# Fitting a helical minibinder to SpoIIID

This site on SpoIIID, a bacterial transcriptional regulator of sporulation, poses a mixed chemical problem. Positively charged lysines and arginines lie beside glycines, an alanine and a tyrosine, so the 67-residue minibinder faces both mobile charges and nonpolar surface. All structures and outcomes here are computed predictions, not measurements from an assay.

Target sequence: MHDYIKERTIKIGKYIVETRKTVRVIAKEFGVSKSTVHKDLTERLPNINPELANQVKQILDYHKSIRHLRGGEATRKKYKQSTKKEAVNK

Starting binder: MSSLIILIVALFVASLDDDDLDNFLDMWGIFVELVGPDNITVEDVKELIEHVREFLAEEEEEDEEAQ

Modelled complex:
């Protein structure tokens, strides 16, 4: 692993722990793709600093759960009355 | 499930990254549960896809404003 990739990986990892920003936002700020950020944090960082990687993993899991909760709530709200609409649906 | 529904879903899913696909699959499951798999029409699927597009667009705007 090249030293500058290792250094970028640590920098992104510390930044996400400090800010709790999403991968998408961090990719924009660092000028790299979302795939590169995700690879740095999930594949490279555990081999460099496992303790930091664990902290990052908790944040990534939190973001995923929040997206699922928001999407689920919005969808459930949209279709919560589908039983009434389903009864009218032909 | 109709072949047209499968095609519409496949075309939409092909446009999504892995994170958005995860979101769509969860929202799809809730949609199927509440509507009922035997009651789903092409129009219902189109409506869900538009709902998902709107949700994903709102998430991107909120992320940018959170800075």
């Amino acid at each position: 692993m090249h030293d500058y990739i290792k250094e970028r990986t640590i920098k992104i990892g510390k930044y996400i722990v400090e800010t709790r920003k999403t991968v998408r936002v961090i990719a924009k700020e660092f000028g790299v793709s979302k795939s590169t950020v995700h690879k740095d944090l999930t594949e490279r960082l555990p081999n460099i600093n496992p303790e930091l990687a664990n902290q990052v993993k908790q944040i990534l899991d939190y973001h995923k759960s929040i997206r699922h909760l928001r999407g689920g709530e919005a969808t459930r709200k949209k279709y919560k009355q589908s039983t009434k609409k389903e009864a009218v649906n032909k | 499930m109709s072949s047209l529904i499968i095609l519409i879903v496949a075309l939409f899913v092909a446009s999504l990254d892995d994170d958005d696909l995860d979101n769509f699959l969860d929202m799809w499951g809730i949609f199927v549960e509440l509507v009922g798999p035997d009651n789903i029409t092409v129009e219902d699927v189109k409506e869900l896809i538009e709902h998902v597009r709107e949700f994903l667009a709102e998430e991107e705007e909120e992320d940018e404003e959170a800075q």

Each design mutates the template, the best binder so far, and replaces it only by ranking higher. Mutations always refer to the binder.

## The turn between helices 2 and 3

Q: What does N39K, in the connecting loop, do?

A: The ranking is about the same. Neither asparagine nor lysine keeps a lasting contact with the target, which probably explains why the added charge matters little.

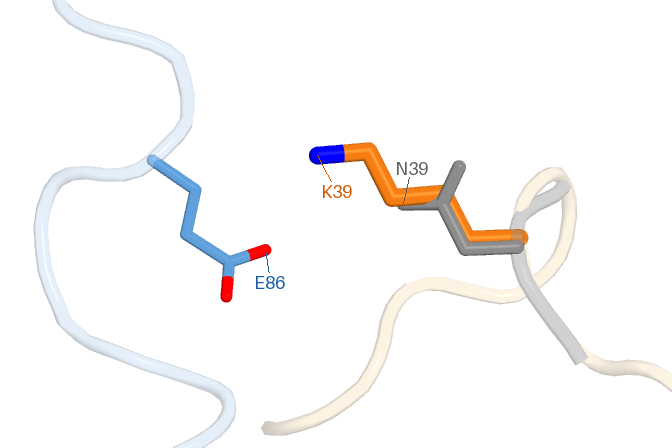
N39K with target E86, showing the old side chain in gray, the new in orange and the target residue in blue. In every panel, a dashed line is a polar contact in that particular model; the discussion ignores those that don't recur across predictions.

Q: How do F31L in helix 2 and D44A in helix 3 fare?

A: The design ranks lower. In the template, F31 rests against target Y79, which D44 only grazes. The mutant cannot be placed reliably, so lost aromatic packing is only a possible cause.

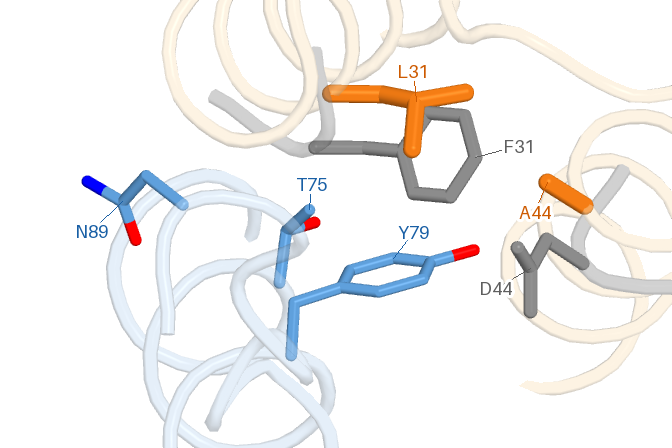
F31L and D44A with target T75, Y79 and N89.

Q: What follows from N39S in the loop and E47D in helix 3?

A: Predicted affinity holds roughly steady. S39 stays unengaged, while the shorter D47 keeps the salt bridge to target K78, gives up packing there and hydrogen-bonds to target Y79. Binder D19 loses its bridge to target R67.

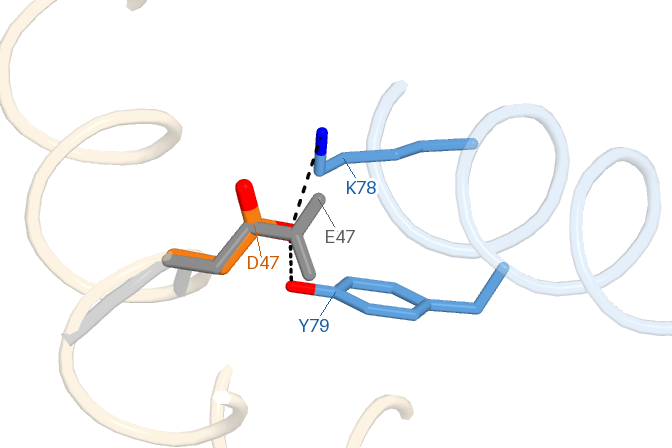
E47D with target K78 and Y79, the old binder overlaid on the new pose.

## The central helix faces and their flanks

Q: What happens with D26F in helix 2?

A: Predicted affinity rises, and F26 enters the template. The aspartate only brushes target H68 and G72, whereas phenylalanine lies against both. Glycine has no side chain, so the broad ring plausibly covers exposed helix surface.

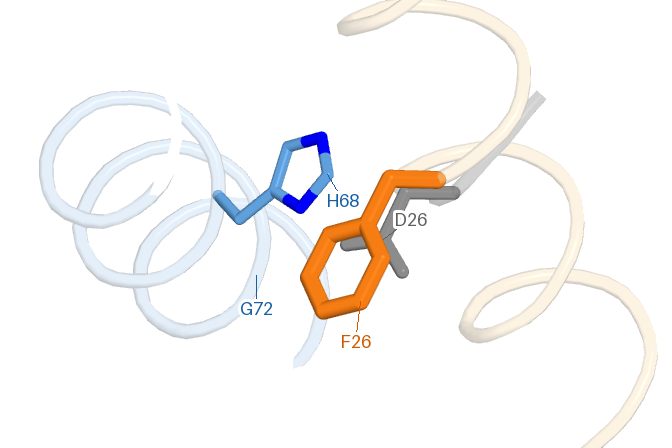
D26F with target H68 and G72.

Q: How does exchanging two rings in helix 3, H51F and F55H, turn out?

A: It comes out ahead in the prediction, and both mutations are kept. F51 retains contact with target A74 and K78 but loses histidine's packing and hydrogen bond with T75. H55 still meets target R70 and G71, though no longer A74, and binder N23 leaves target R67. These losses do not explain the gain.

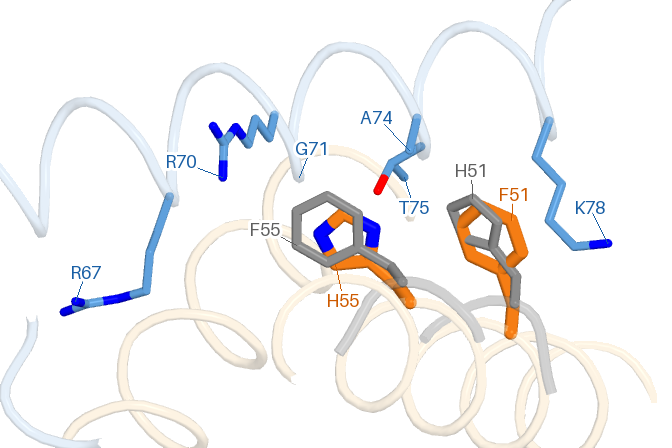
H51F and F55H with target R67, R70, G71, A74, T75 and K78.

Q: What do D17F, in the loop before helix 2, and E47L in helix 3 do?

A: The design ranks far lower. Nonpolar side chains replace the acids that pair with target K34 and K78, respectively. Losing either salt bridge could matter, but the new binding geometry is uncertain.

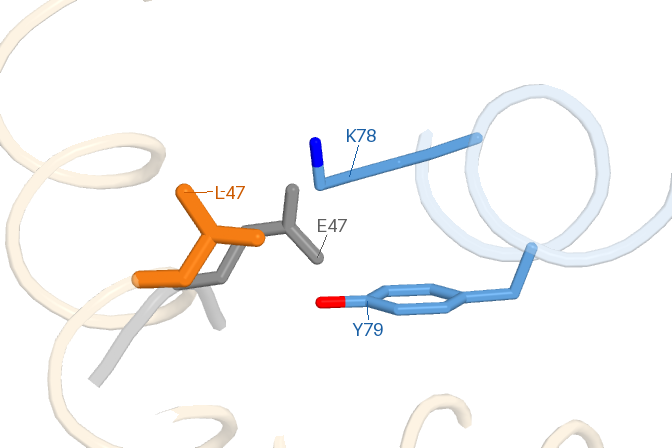
E47L with target K78 and Y79, the variant overlaid on the earlier pose.

Q: What about F26H in helix 2 with Q67Y at the binder's C-terminus?

A: Predicted affinity falls. H26 stays against target H68 and hydrogen-bonds to its backbone, but no longer covers G72. Y67 loses the glutamine's contact with target V25. Either loss could be responsible.

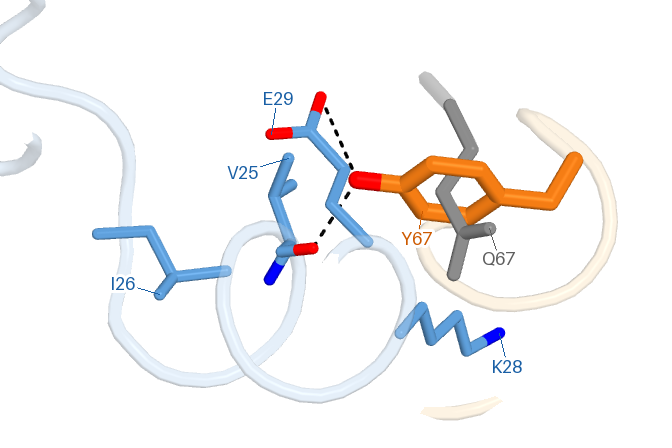
Q67Y with target V25, I26, K28 and E29, the old binder overlaid on the new pose.

## The start of helix 2 and the end of helix 3

Q: What comes of lengthening two acids, D19E in helix 2 and D63E in helix 3?

A: The design ranks higher and becomes the template. E19 keeps its hydrogen bond to target H38 and its packing with H38 and R67, while its salt bridge moves from target R67 to K34. E63 preserves the links to target T22 and R24 and adds packing against R24. Binder E60 and E64 also gain polar contacts with that arginine. Extra reach may help, though neither mutation is tested alone.

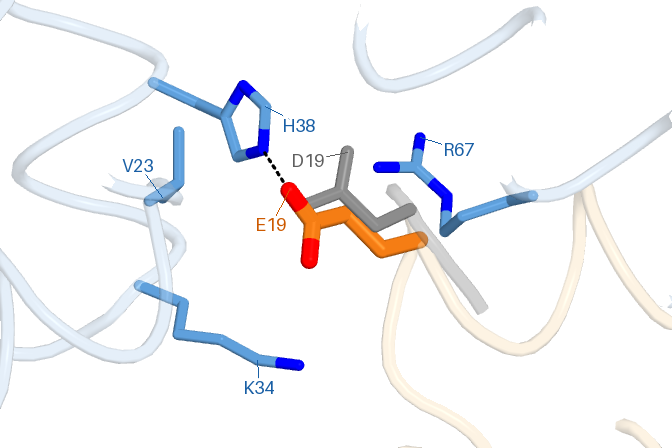
D19E with target V23, K34, H38 and R67.

Q: How do E19I and F26S, both in helix 2, compare with the template?

A: They come out far behind in the prediction. Isoleucine cannot reproduce glutamate's polar bonds to target K34 and H38, and serine lacks the ring that covers target H68 and G72. This is an inference, since the modelled complex is unreliable.

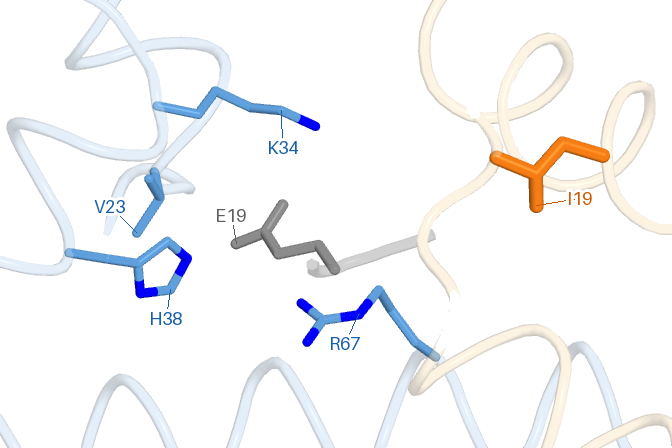
E19I with target V23, K34, H38 and R67, the variant overlaid on the earlier pose.

Q: What is the effect of E19Q and L34S, at opposite ends of helix 2?

A: Predicted affinity falls sharply. Neutral Q19 touches target V23 and R67 but loses K34 and H38. Binder S34 keeps target Y79 but lacks leucine's contact with R76. Several helix 3 contacts with target R24 also disappear, although binder F51 gains target T75. Lost charge and lost bulk may both contribute.

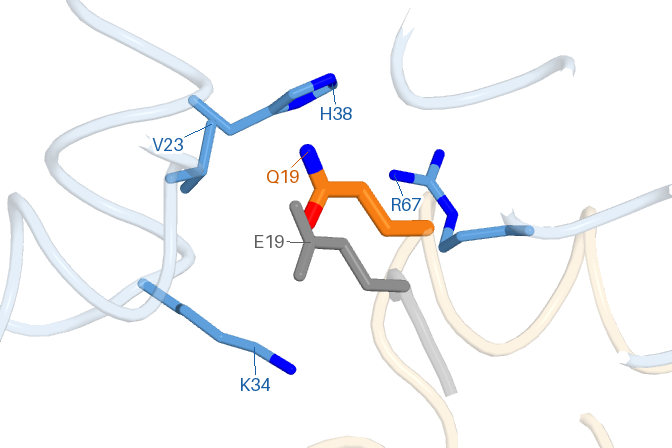
E19Q with target V23, K34, H38 and R67.

Q: Where do F51A and E63D, in helix 3, leave the design?

A: It ranks much lower. A51 reaches target K78 but no longer A74. D63 lets go of target T22 and R24, and binder E60 and E64 lose their bonds to R24. New salt bridges from binder D20 and D22 apparently cannot compensate. Because D63 engages the target in an earlier template, its length alone seems an incomplete explanation.

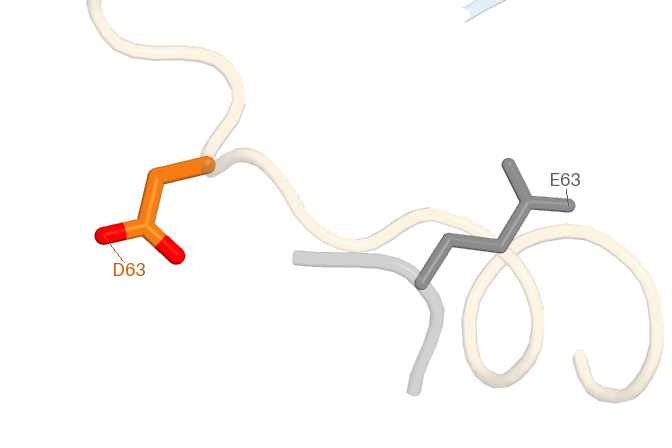
E63D, the old binder overlaid on the new pose, with no target residue near enough to draw.

## Along helices 2 and 3

Q: What results from V35K in helix 2 and F51H in helix 3?

A: The design roughly ties with the template. K35 leans on target Y79 as valine does, presumably through its hydrocarbon stem. H51 keeps target A74 and K78 and recovers the hydrogen bond to T75, while binder E60 and E64 lose bonds to target R24.

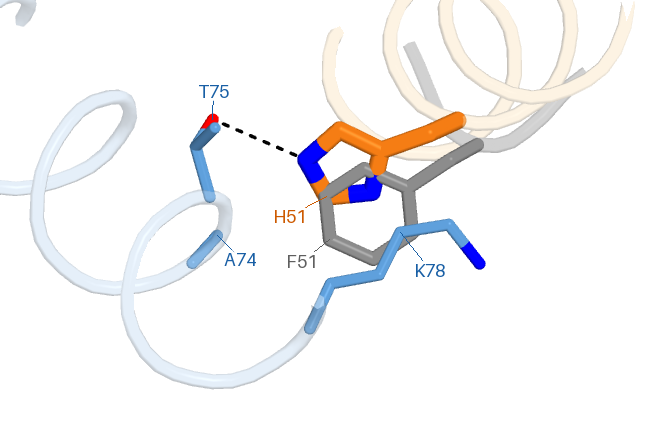
F51H with target A74, T75 and K78.

Q: How does the prediction respond to D17E in the loop and E60Y in helix 3?

A: The design comes out far behind. In the template, D17 pairs with target K34, and E60 meets target R24 through packing and a backbone hydrogen bond. A longer acid or a bulky ring might disturb these, but no dependable structure shows which.

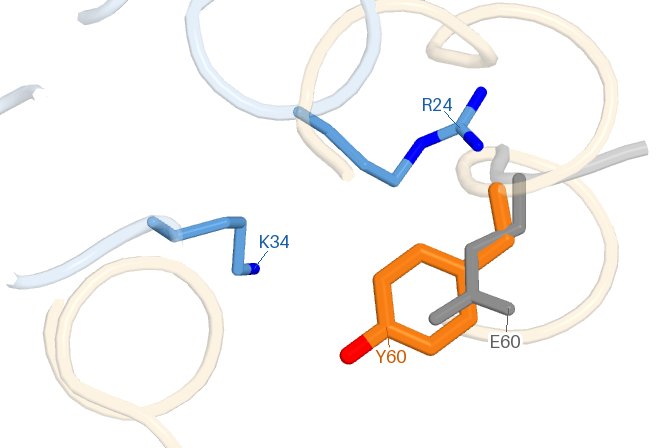
E60Y with target R24 and K34, the variant overlaid on the earlier pose.

Q: What happens when D22E and I30F enlarge two helix 2 residues?

A: The design ranks lower. E22 keeps the salt bridge to target K64 and adds one to R67, but loses the hydrogen bond to target H68. F30 touches target G72, T75 and R76, just as isoleucine does. The lost bond or a poorer fit of the ring may outweigh the added bridge.

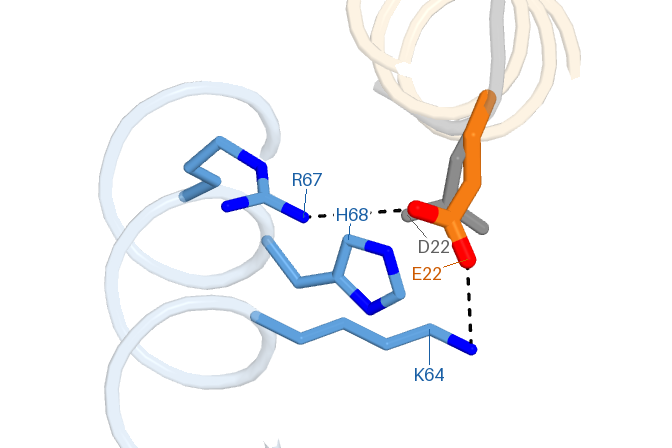
D22E with target K64, R67 and H68.

Q: What do L48F and E60A, both in helix 3, bring?

A: Predicted affinity rises, and the template takes both. F48 lies against target Y79 and A60 against target R24, each without its predecessor's backbone hydrogen bond. Binder F51 gains target T75, while E63 and E64 shed some contact with target R24. Pairing two aromatic rings may help, but the mutations' effects cannot be separated.

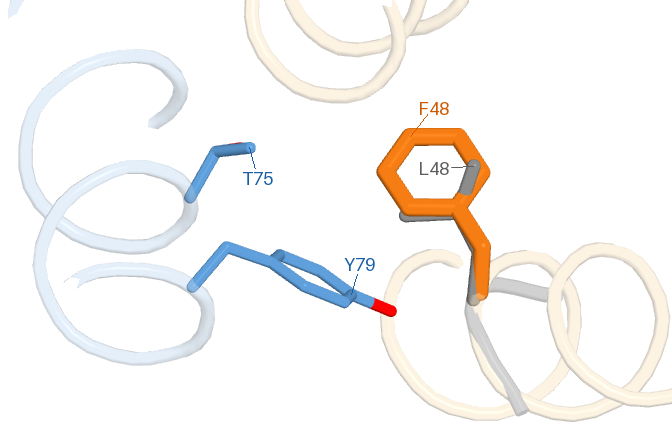
L48F with target T75 and Y79.

Q: How does N23D in helix 2 fare?

A: The ranking is essentially unchanged. D23 stays against target R67 and adds a salt bridge to it. Binder E59 gains a bridge to target R70 as binder H55 loses contact there. More charge pairs bring no clear predicted benefit here.

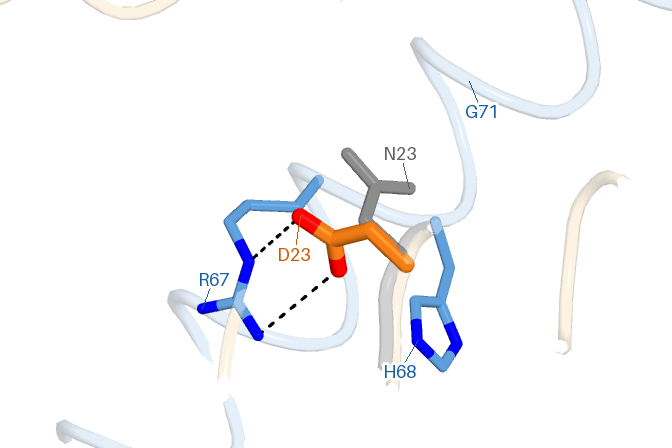
N23D with target R67, H68 and G71.

## The whole interface

The best design carries D19E, D26F, L48F, H51F, F55H, E60A and D63E. It ranks far higher than the start, and its interface is predicted with confidence.

Final binder: MSSLIILIVALFVASLDDEDLDNFLFMWGIFVELVGPDNITVEDVKEFIEFVREHLAEEAEEEEEAQ

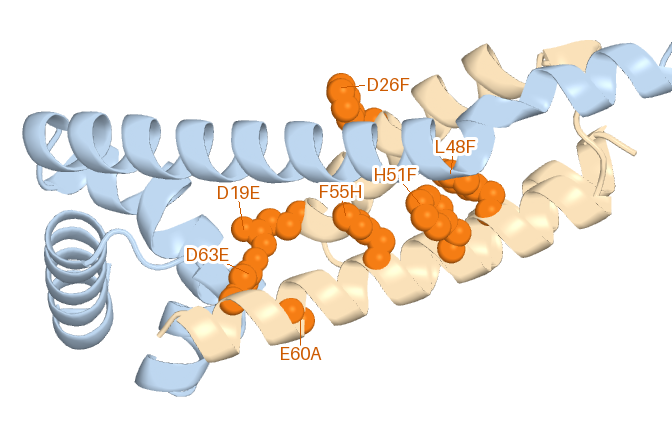
The final complex, with the target in pale blue, the binder in pale orange and side chains that differ from the start as orange spheres.

The predictions favor a nonpolar face along the target helix from H68 to Y79. Phenylalanine at binder position 26 has the clearest support, as the only gain from a lone mutation. Binder M27 and I30 cover the target's glycines, while F31, L34, V35 and F48 surround target Y79. Binder position 51 appears to suit a ring, either phenylalanine or histidine.

Around that face, the predictions favor well-placed acids: binder D17 and E19 at target K34, D22 at target K64 and H68, glutamate or aspartate at position 47 for target K78, and E63 at target T22 and R24. They disfavor neutralizing positions 17, 19 or 47, shrinking 26, 31, 34 or 51, and putting bulky rings at 30 or 60, although each of these cautions comes from paired mutations.